The target was a bacterial AMMECR1 domain-containing protein. Its binding site spread across strands, helices and loops, offering both hydrophobic side chains and exposed backbone.

Target sequence: MIEAEDQRRLLALARRALEARGRRHPPPEPARGGALDTPSNAFVTIHNQGELRGCLGRLDTEAPLGDTIAQLAASVSDSDPRFFPVSLRELARIDIEISVLTPEREIQSIEEIELGRHGVIVERGVSKGLLLPQVATEQRWDRHAFVSHACLKAWLPHDAWRHGARLFVFEAQVFGEIAFAGKTTPAASS

Starting minibinder, 89 residues: RFRRLSRSLRRLLRRFRRFRRFRRGGKEMYELTAEDGSSITISANSRVEIVKDPDGPGGYKAFLYPPPTIDENGNKLFDPYPLTFTFRR

The predicted pose of the binder on its target:
Amino acid sequence: MIEAEDQRRLLALARRALEARGRRHPPPEPARGGALDTPSNAFVTIHNQGELRGCLGRLDTEAPLGDTIAQLAASVSDSDPRFFPVSLRELARIDIEISVLTPEREIQSIEEIELGRHGVIVERGVSKGLLLPQVATEQRWDRHAFVSHACLKAWLPHDAWRHGARLFVFEAQVFGEIAFAGKTTPAASS
Amino acid sequence: RFRRLSRSLRRLLRRFRRFRRFRRGGKEMYELTAEDGSSITISANSRVEIVKDPDGPGGYKAFLYPPPTIDENGNKLFDPYPLTFTFRR
């Protein structure tokens, strides 16, 4: 669990990185201390007035979480191929959300997946794919569909989980500029 | 269960003449526009899975999986959501 002070520091760092990228300035100085020093899988999501505007994450990094978040916040505005780059004027309407993932736990059966609580990672060789916990709920998928789509996301056959792929589960702690202003969203326990 | 992806992007594009082709970072890209005016951008080499969506407004739903993005330092960046596109027929 990342404590509220480190959540604030990560969000402020992400905002500085996003703004610097949008203005074509150098990235902000690194931030350190507490949770910011520990490597973690993480995602940065941006919304424009409630609508998804970009989301990028990084897995399996040795970089401190602070550095990872700053890099993702800079990249999310112009390196998400699903969206056109965020314009300078648009930055004022963007809010930032950070997802920090728990360490992944390898599982041996899809029956170990708790839909809505667990995200999944599928890995075979150099191929790796991930879906966040809420995806299964949003799509109304059962465990089989959830894992099959994670395989497709990894660019593996849809049934790779039956044929040598390794499966992992994780949970996410999510905090954002809007949610932080009025609420704290606790991570699901495990 | 899942439809075959090898018929994927080309079939989808032929069903919907509302698309625009462009290049970004040396990759061929497509902008697809839905009936409600919303649009998504995908690479030409994305995997596509199409399923029947009998309870949805479009009758079918496409799931689109672009390859991972590589940043300027060579790191893979992941996106954690499927790209979806609904359509009829």
């Amino acid at each position: 669990m990342i404590e509220a002070e480190d959540q604030r520091r990560l969000l402020a760092l992400a905002r500085r990185a996003l703004e610097a990228r949008g203005r074509r300035h150098p990235p902000p100085e690194p931030a350190r201390g507490g949770a910011l020093d520990t490597p973690s899988n993480a995602f940065v999501t941006i919304h424009n007035q409630g609508e998804l505007r970009g989301c990028l994450g990084r897995l399996d990094t040795e970089a401190p979480l602070g550095d990872t978040i700053a890099q993702l916040a800079a990249s999310v505005s112009d390196s998400d191929p699903r969206f056109f780059p965020v314009s300078l004027r648009e930055l004022a309407r963007i809010d930032i959300e950070i997802s920090v993932l728990t360490p992944e736990r390898e599982i041996q059966s899809i029956e170990e997946i708790e839909l809505g609580r667990h995200g999944v990672i599928v890995e075979r060789g150099v191929s790796k794919g991930l879906l966040l916990p809420q995806v299964a709920t949003e799509q109304r998928w059962d465990r089989h569909a959830f894992v099959s789509h994670a395989c497709l996301k990894a660019w593996l056959p849809h049934d790779a989980w039956r044929h040598g792929a390794r499966l992992f589960v994780f949970e996410a702690q999510v905090f954002g500029e809007i949610a932080f202003a009025g609420k704290t969203t606790p991570a699901a326990s495990s | 269960r899942f439809r075959r992806l090898s018929r994927s992007l080309r079939r989808l594009l032929r069903r919907f003449r509302r698309f625009r082709r462009f290049r970004r970072g040396g990759k061929e890209m497509y902008e697809l526009t839905a009936e409600d005016g919303s649009s998504i951008t995908i690479s030409a080499n994305s995997r596509v899975e199409i399923v029947k969506d009998p309870d949805g407004p479009g009758g079918y739903k496409a799931f689109l999986y672009p390859p991972p993005t590589i940043d300027e330092n060579g790191n893979k960046l992941f996106d954690p959501y499927p790209l979806t596109f609904t359509f009829r027929r």

The site included the target's Cys55–Arg58 strand, its Asp80–Pro85 loop, and a patch formed by His149, Leu152, Lys153 and Trp155. All structures and outcomes here were predicted by computation, not measured. Each candidate added swaps to the incumbent, the best design so far, and was compared with it.

## Candidate 1

In N45M+K61F+L77F, the binder's original Asn45 had grazed target Trp155, Lys61 had hydrogen-bonded to Gln139, and Leu77 had rested on Leu56. The candidate ranked far worse. It gave no reliable pose, so contacts could not explain the result.

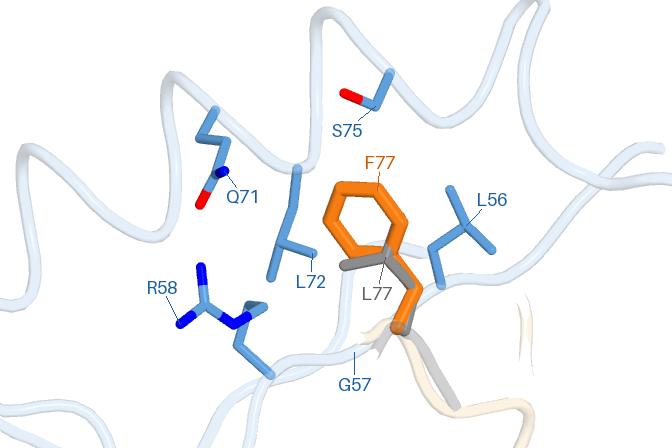
L77F near target Leu56 and Arg58, with the old side chain gray, the new one orange and target residues blue. Dashes in these pictures mark polar contacts in a single prediction; a bond that most other predictions lack is treated as absent in the text.

## Candidate 2

F2Q+Y65F+F78W changed Phe2, which had no stable contact; Tyr65, hydrogen-bonded to target His149; and Phe78, set against target Phe43, Leu59 and Lys128. This design was predicted to bind worse. Trp78 kept those neighbours, but Phe65 lost His149, and hydrogen bonds from binder Thr41 and Lys61 disappeared. These losses may have mattered, though no single swap could be blamed.

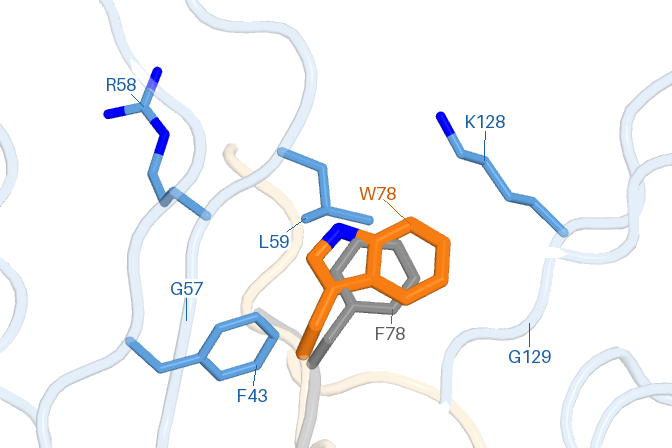
F78W among target Phe43, Gly57, Leu59 and Lys128.

## Candidate 3

Before K76R+L77I+P82W, Lys76 had only brushed the target, while Leu77 touched target Leu56 and Pro82 touched Val135. The result ranked far worse and could not be placed with confidence. Tryptophan may have crowded the site or reshaped a loop that proline had stiffened.

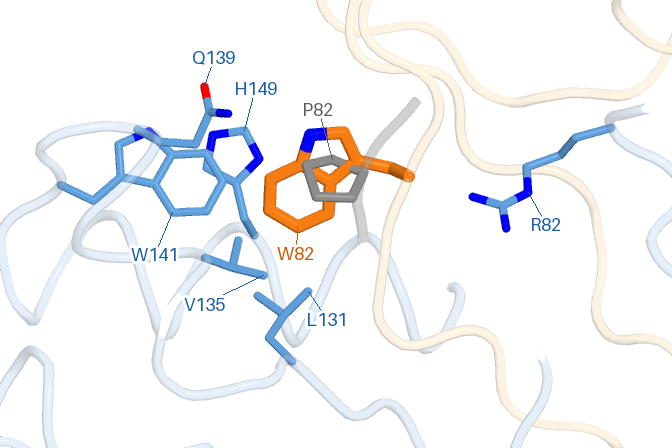
P82W near target Val135, Gln139 and Trp141.

## Candidate 4

I40R+E49R+Y81W replaced Ile40, which skimmed target Arg82; Glu49, which met Leu152; and Tyr81, which lay against Cys55, Leu132, Gln134 and Val135. The ranking was about the same, and the incumbent stayed. Both arginines kept their predecessors' contacts. Trp81 lost a hydrogen bond to target Gln134 but reached Glu138, perhaps an even trade.

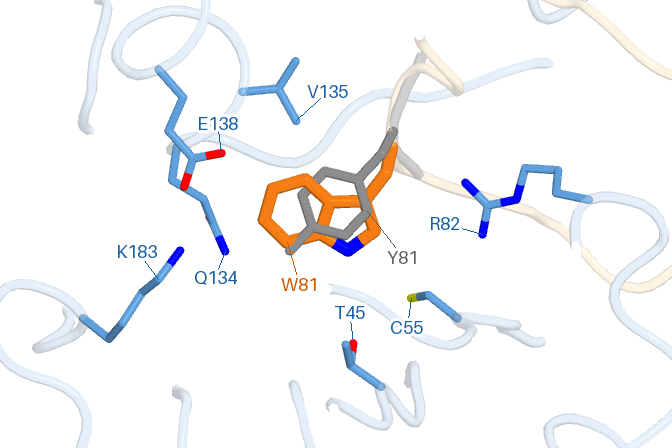
Y81W beside target Cys55, Gln134, Val135 and Glu138.

## Candidate 5

D79T+Y81G+L83Q altered Asp79, salt-bridged to target Arg82 and Lys153; Tyr81, with its broad contact around Gln134; and Leu83, which leaned on Arg82. The candidate ranked better and became the incumbent.

Thr79 kept a backbone hydrogen bond to target Lys153 without the salt bridges, Gly81 made little contact, and Gln83 stayed on Arg82. Binder Pro80 gained target Arg82, and binder Arg47 gained Leu152. With so much lost, contacts did not readily explain the gain; glycine's flexibility may have let the loop settle.

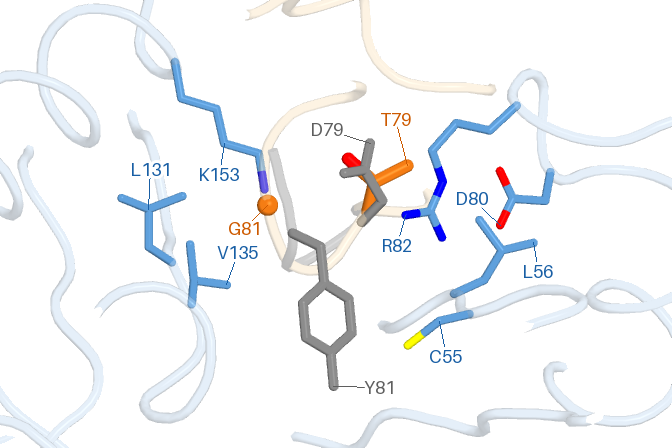
Y81G and D79T near target Arg82, Val135 and Lys153.

## Candidate 6

In R47T+K76M+Q83E, the outgoing Arg47 had lain against target Leu152 and Trp155 and hydrogen-bonded to the Leu156 backbone. Lys76 had grazed target Gly57 and Arg58, and Gln83 had touched Arg82. The design was predicted to bind far worse. Glu83 kept its contact, but Thr47 hardly reached the target, making the loss of arginine's length and hydrogen bond the likeliest cause.

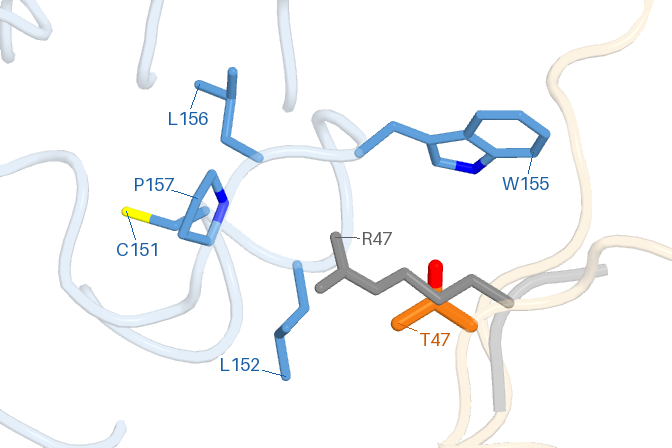
R47T beside target Leu152, Trp155 and Leu156.

## Candidate 7

R47D+F78R exchanged the same arginine along with Phe78, which sat against target Phe43 and Leu59 and paired with the Gly57 backbone. It ranked far worse, with no dependable pose. Aspartate cannot donate arginine's hydrogen bonds, and a charge at position 78 probably suited its hydrophobic neighbours poorly.

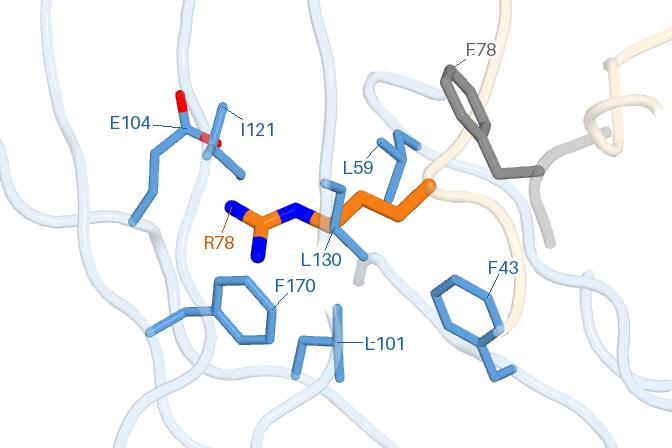
F78R, with the variant laid onto the earlier design's pose, near target Phe43 and Leu59.

## Candidate 8

Y65Q+N75D replaced Tyr65, which bonded to target His149 and covered Leu152 and Lys153, and Asn75, which touched Arg58. The pair was predicted to bind far worse. No trustworthy pose emerged, though glutamine plausibly lacked the broad surface of an aromatic ring.

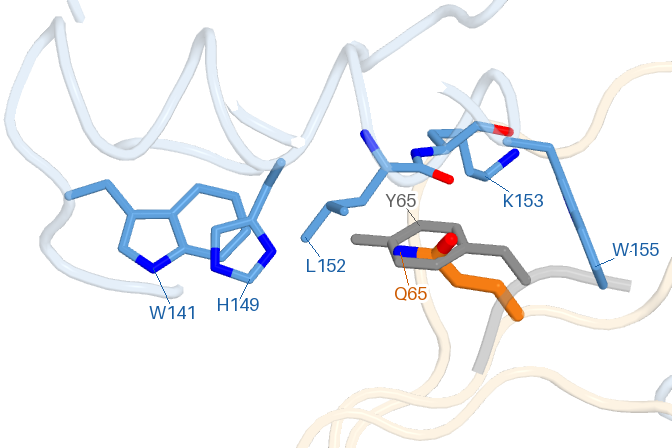
Y65Q near target His149, Leu152 and Lys153.

## Candidate 9

T41L+P66E changed Thr41, in faint contact with target Phe84, and Pro66, which rested on Pro81. It ranked better and was carried forward. Leu41 now lay against target Arg82, Phe83 and Phe84, while Glu66 kept Pro81. Binder Met29 and Glu31 also gained contact with that loop, so fuller coverage of it probably helped.

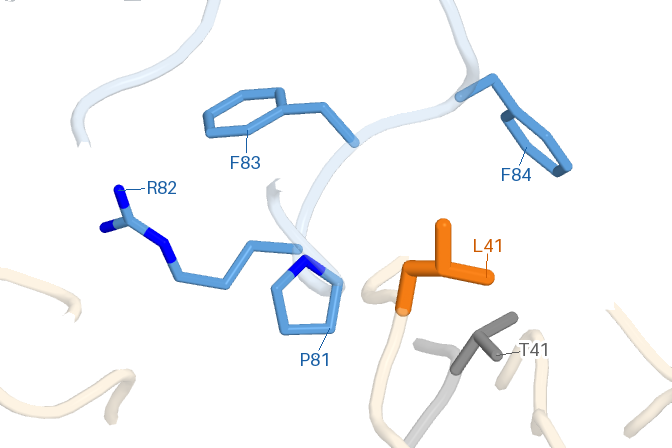
T41L beside target Arg82, Phe83 and Phe84.

## Candidate 10

L41F+L77V+F78Q altered Leu41 on the target's Phe84 loop, Leu77 on target Leu56, and Phe78 on Gly57 and Leu59. The candidate ranked far worse, and its placement was uncertain. Less hydrophobic surface at positions 77 and 78, or excess bulk at 41, could have been responsible.

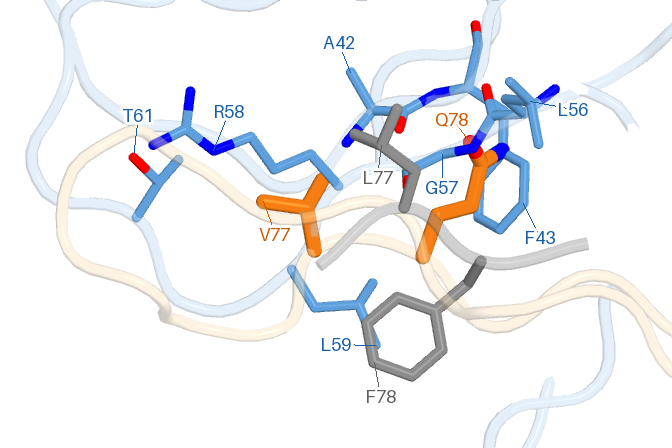
L77V and F78Q, with the variant laid onto the earlier design's pose, near target Leu56, Gly57 and Leu59.

## Candidate 11

Before R24L+N75Q, Arg24 had hydrogen-bonded to the target backbone at Asp80 and Phe83, and Asn75 to Arg58. The variant was predicted to bind worse. Gln75 preserved its bond, whereas Leu24 simply rested on target Phe84 and Pro85, and binder Glu31 lost Phe84. Hydrophobic contact seemed a poor substitute for bonds to exposed backbone.

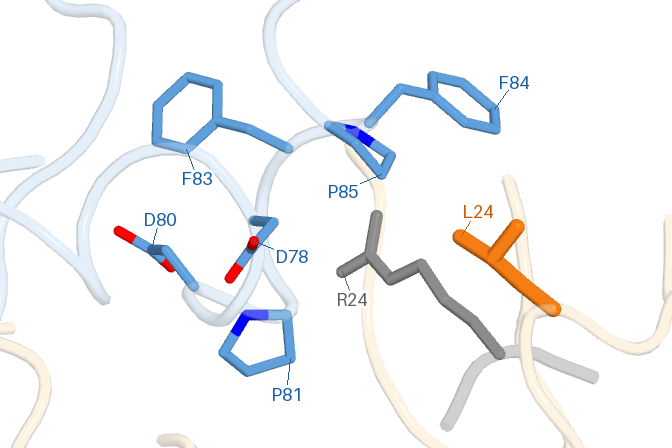
R24L near target Asp80, Phe83, Phe84 and Pro85.

## Candidate 12

Y65L+E66H+P80L replaced Tyr65 on target His149, Lys153 and Trp155; Glu66 on Pro81; and Pro80, nestled among Phe43, Cys55, Arg82 and Leu132. It ranked far worse and yielded no credible pose. Losing either the aromatic ring or the rigid, closely fitted proline might account for that.

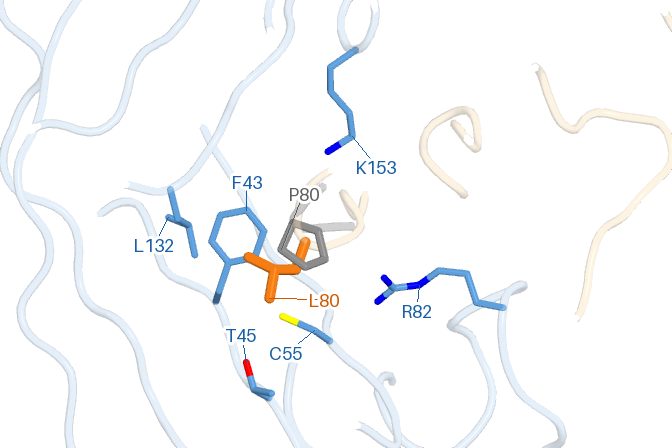
P80L among target Phe43, Cys55, Arg82 and Leu132.

## Candidate 13

In Y65F+T69V+D71Q, the old Tyr65 had hydrogen-bonded to target His149, Thr69 had brushed Ser79 and Pro81, and Asp71 had bonded to target Gln71. Predicted to bind better, this became the incumbent.

Phe65 contacted target His149, Leu152, Lys153 and Trp155, Val69 settled on Pro81, and the binder's Gln71 bonded to the target's Gln71 and Ser75. Binder Glu49 now hydrogen-bonded to His149. Since Y65F also appeared in candidate 2, which ranked worse, the hydroxyl seemed dispensable here, but its removal could not be credited with the gain.

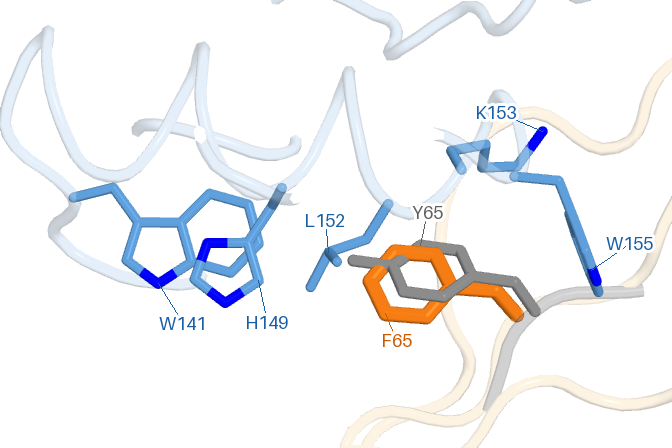
Y65F beside target His149, Leu152, Lys153 and Trp155.

## Candidate 14

R47G+N75D changed Arg47, by now bonded to the target backbone at Leu152 and Leu156, and Asn75, bonded to Arg58. The design ranked far worse. Asp75 formed a salt bridge with target Arg58 and a hydrogen bond to target Gln71, but Gly47 only grazed Trp155. Losing the arginine apparently outweighed those gains.

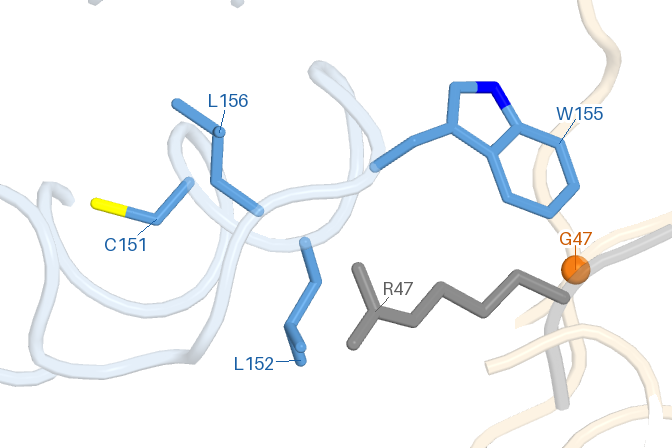
R47G near target Leu152, Trp155 and Leu156.

## Candidate 15

R24I+L41M+F65M replaced Arg24 and Leu41, both on the target's Asp80–Pro85 loop, and Phe65 on the His149 patch. This combination was predicted to bind far worse. Ile24 and Met41 touched only target Phe84, Met65 lost His149 and Trp155, and binder Arg47 lost its bonds to the target backbone. Thinner contact in both regions probably contributed.

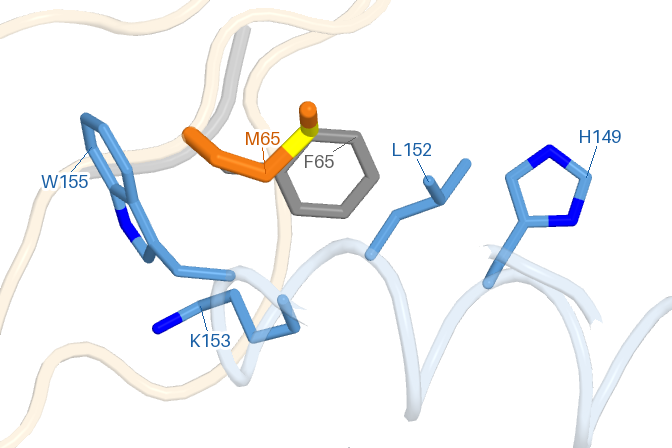
F65M near target His149, Leu152, Lys153 and Trp155.

## Candidate 16

Before F22L+N45W+P67L, Phe22 had rested on target Phe84, while Asn45 skimmed Trp155 and Pro67 lay against it. The candidate ranked far worse. Both leucines kept those partners, and Trp45 made no stable contact. Binder Lys27 took over Arg24's bonds to target Asp80 and Phe83, and Met29 lost Pro81. That suggested a shifted fit but did not clearly explain so large a drop.

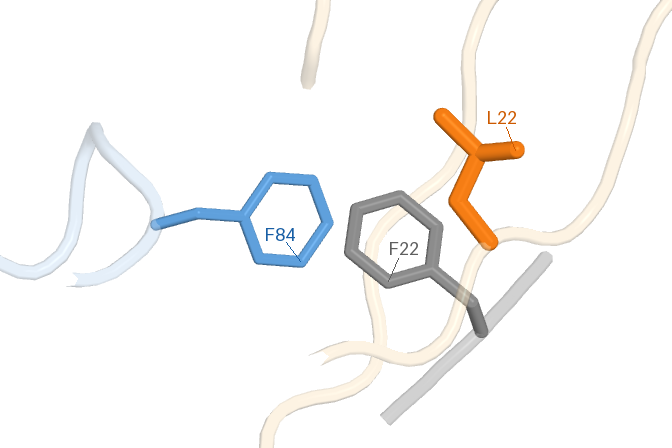
F22L beside target Phe84, with the old binder laid onto the new pose.

## What the target wanted

Candidate 13 was the overall best, carrying D79T+Y81G+L83Q, T41L+P66E and Y65F+T69V+D71Q. It ranked far better than the start, with a confidently predicted interface.

Final sequence: RFRRLSRSLRRLLRRFRRFRRFRRGGKEMYELTAEDGSSILISANSRVEIVKDPDGPGGYKAFLFEPPVIQENGNKLFTPGPQTFTFRR

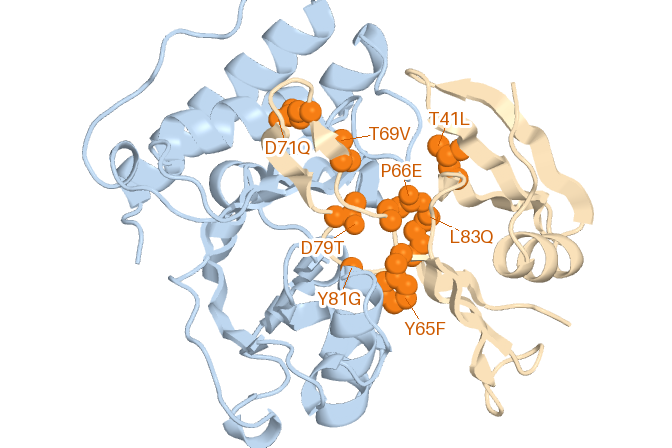
The final complex, with the target pale blue, the binder pale orange and side chains that differ from the start as orange spheres.

Because swaps always came in groups, preferences at single positions remained inferences. The predictions favored arginines at binder positions 24 and 47, long enough to hydrogen-bond to the target's exposed backbone. They also favored an aromatic ring at 65 against the His149 patch, leucine at 41 and valine at 69 on the Asp80–Pro85 loop, and glutamine at 71 reaching Ser75. The best design kept hydrophobic Leu77 and Phe78 along the target's Leu56–Leu59 stretch and Pro80 against Phe43 and Leu132, while needing neither salt bridges at 79 nor a large side chain at 81.

The predictions disfavored designs that shortened either arginine, put a nonaromatic residue at 65, or replaced binder Leu77, Phe78 or Pro80.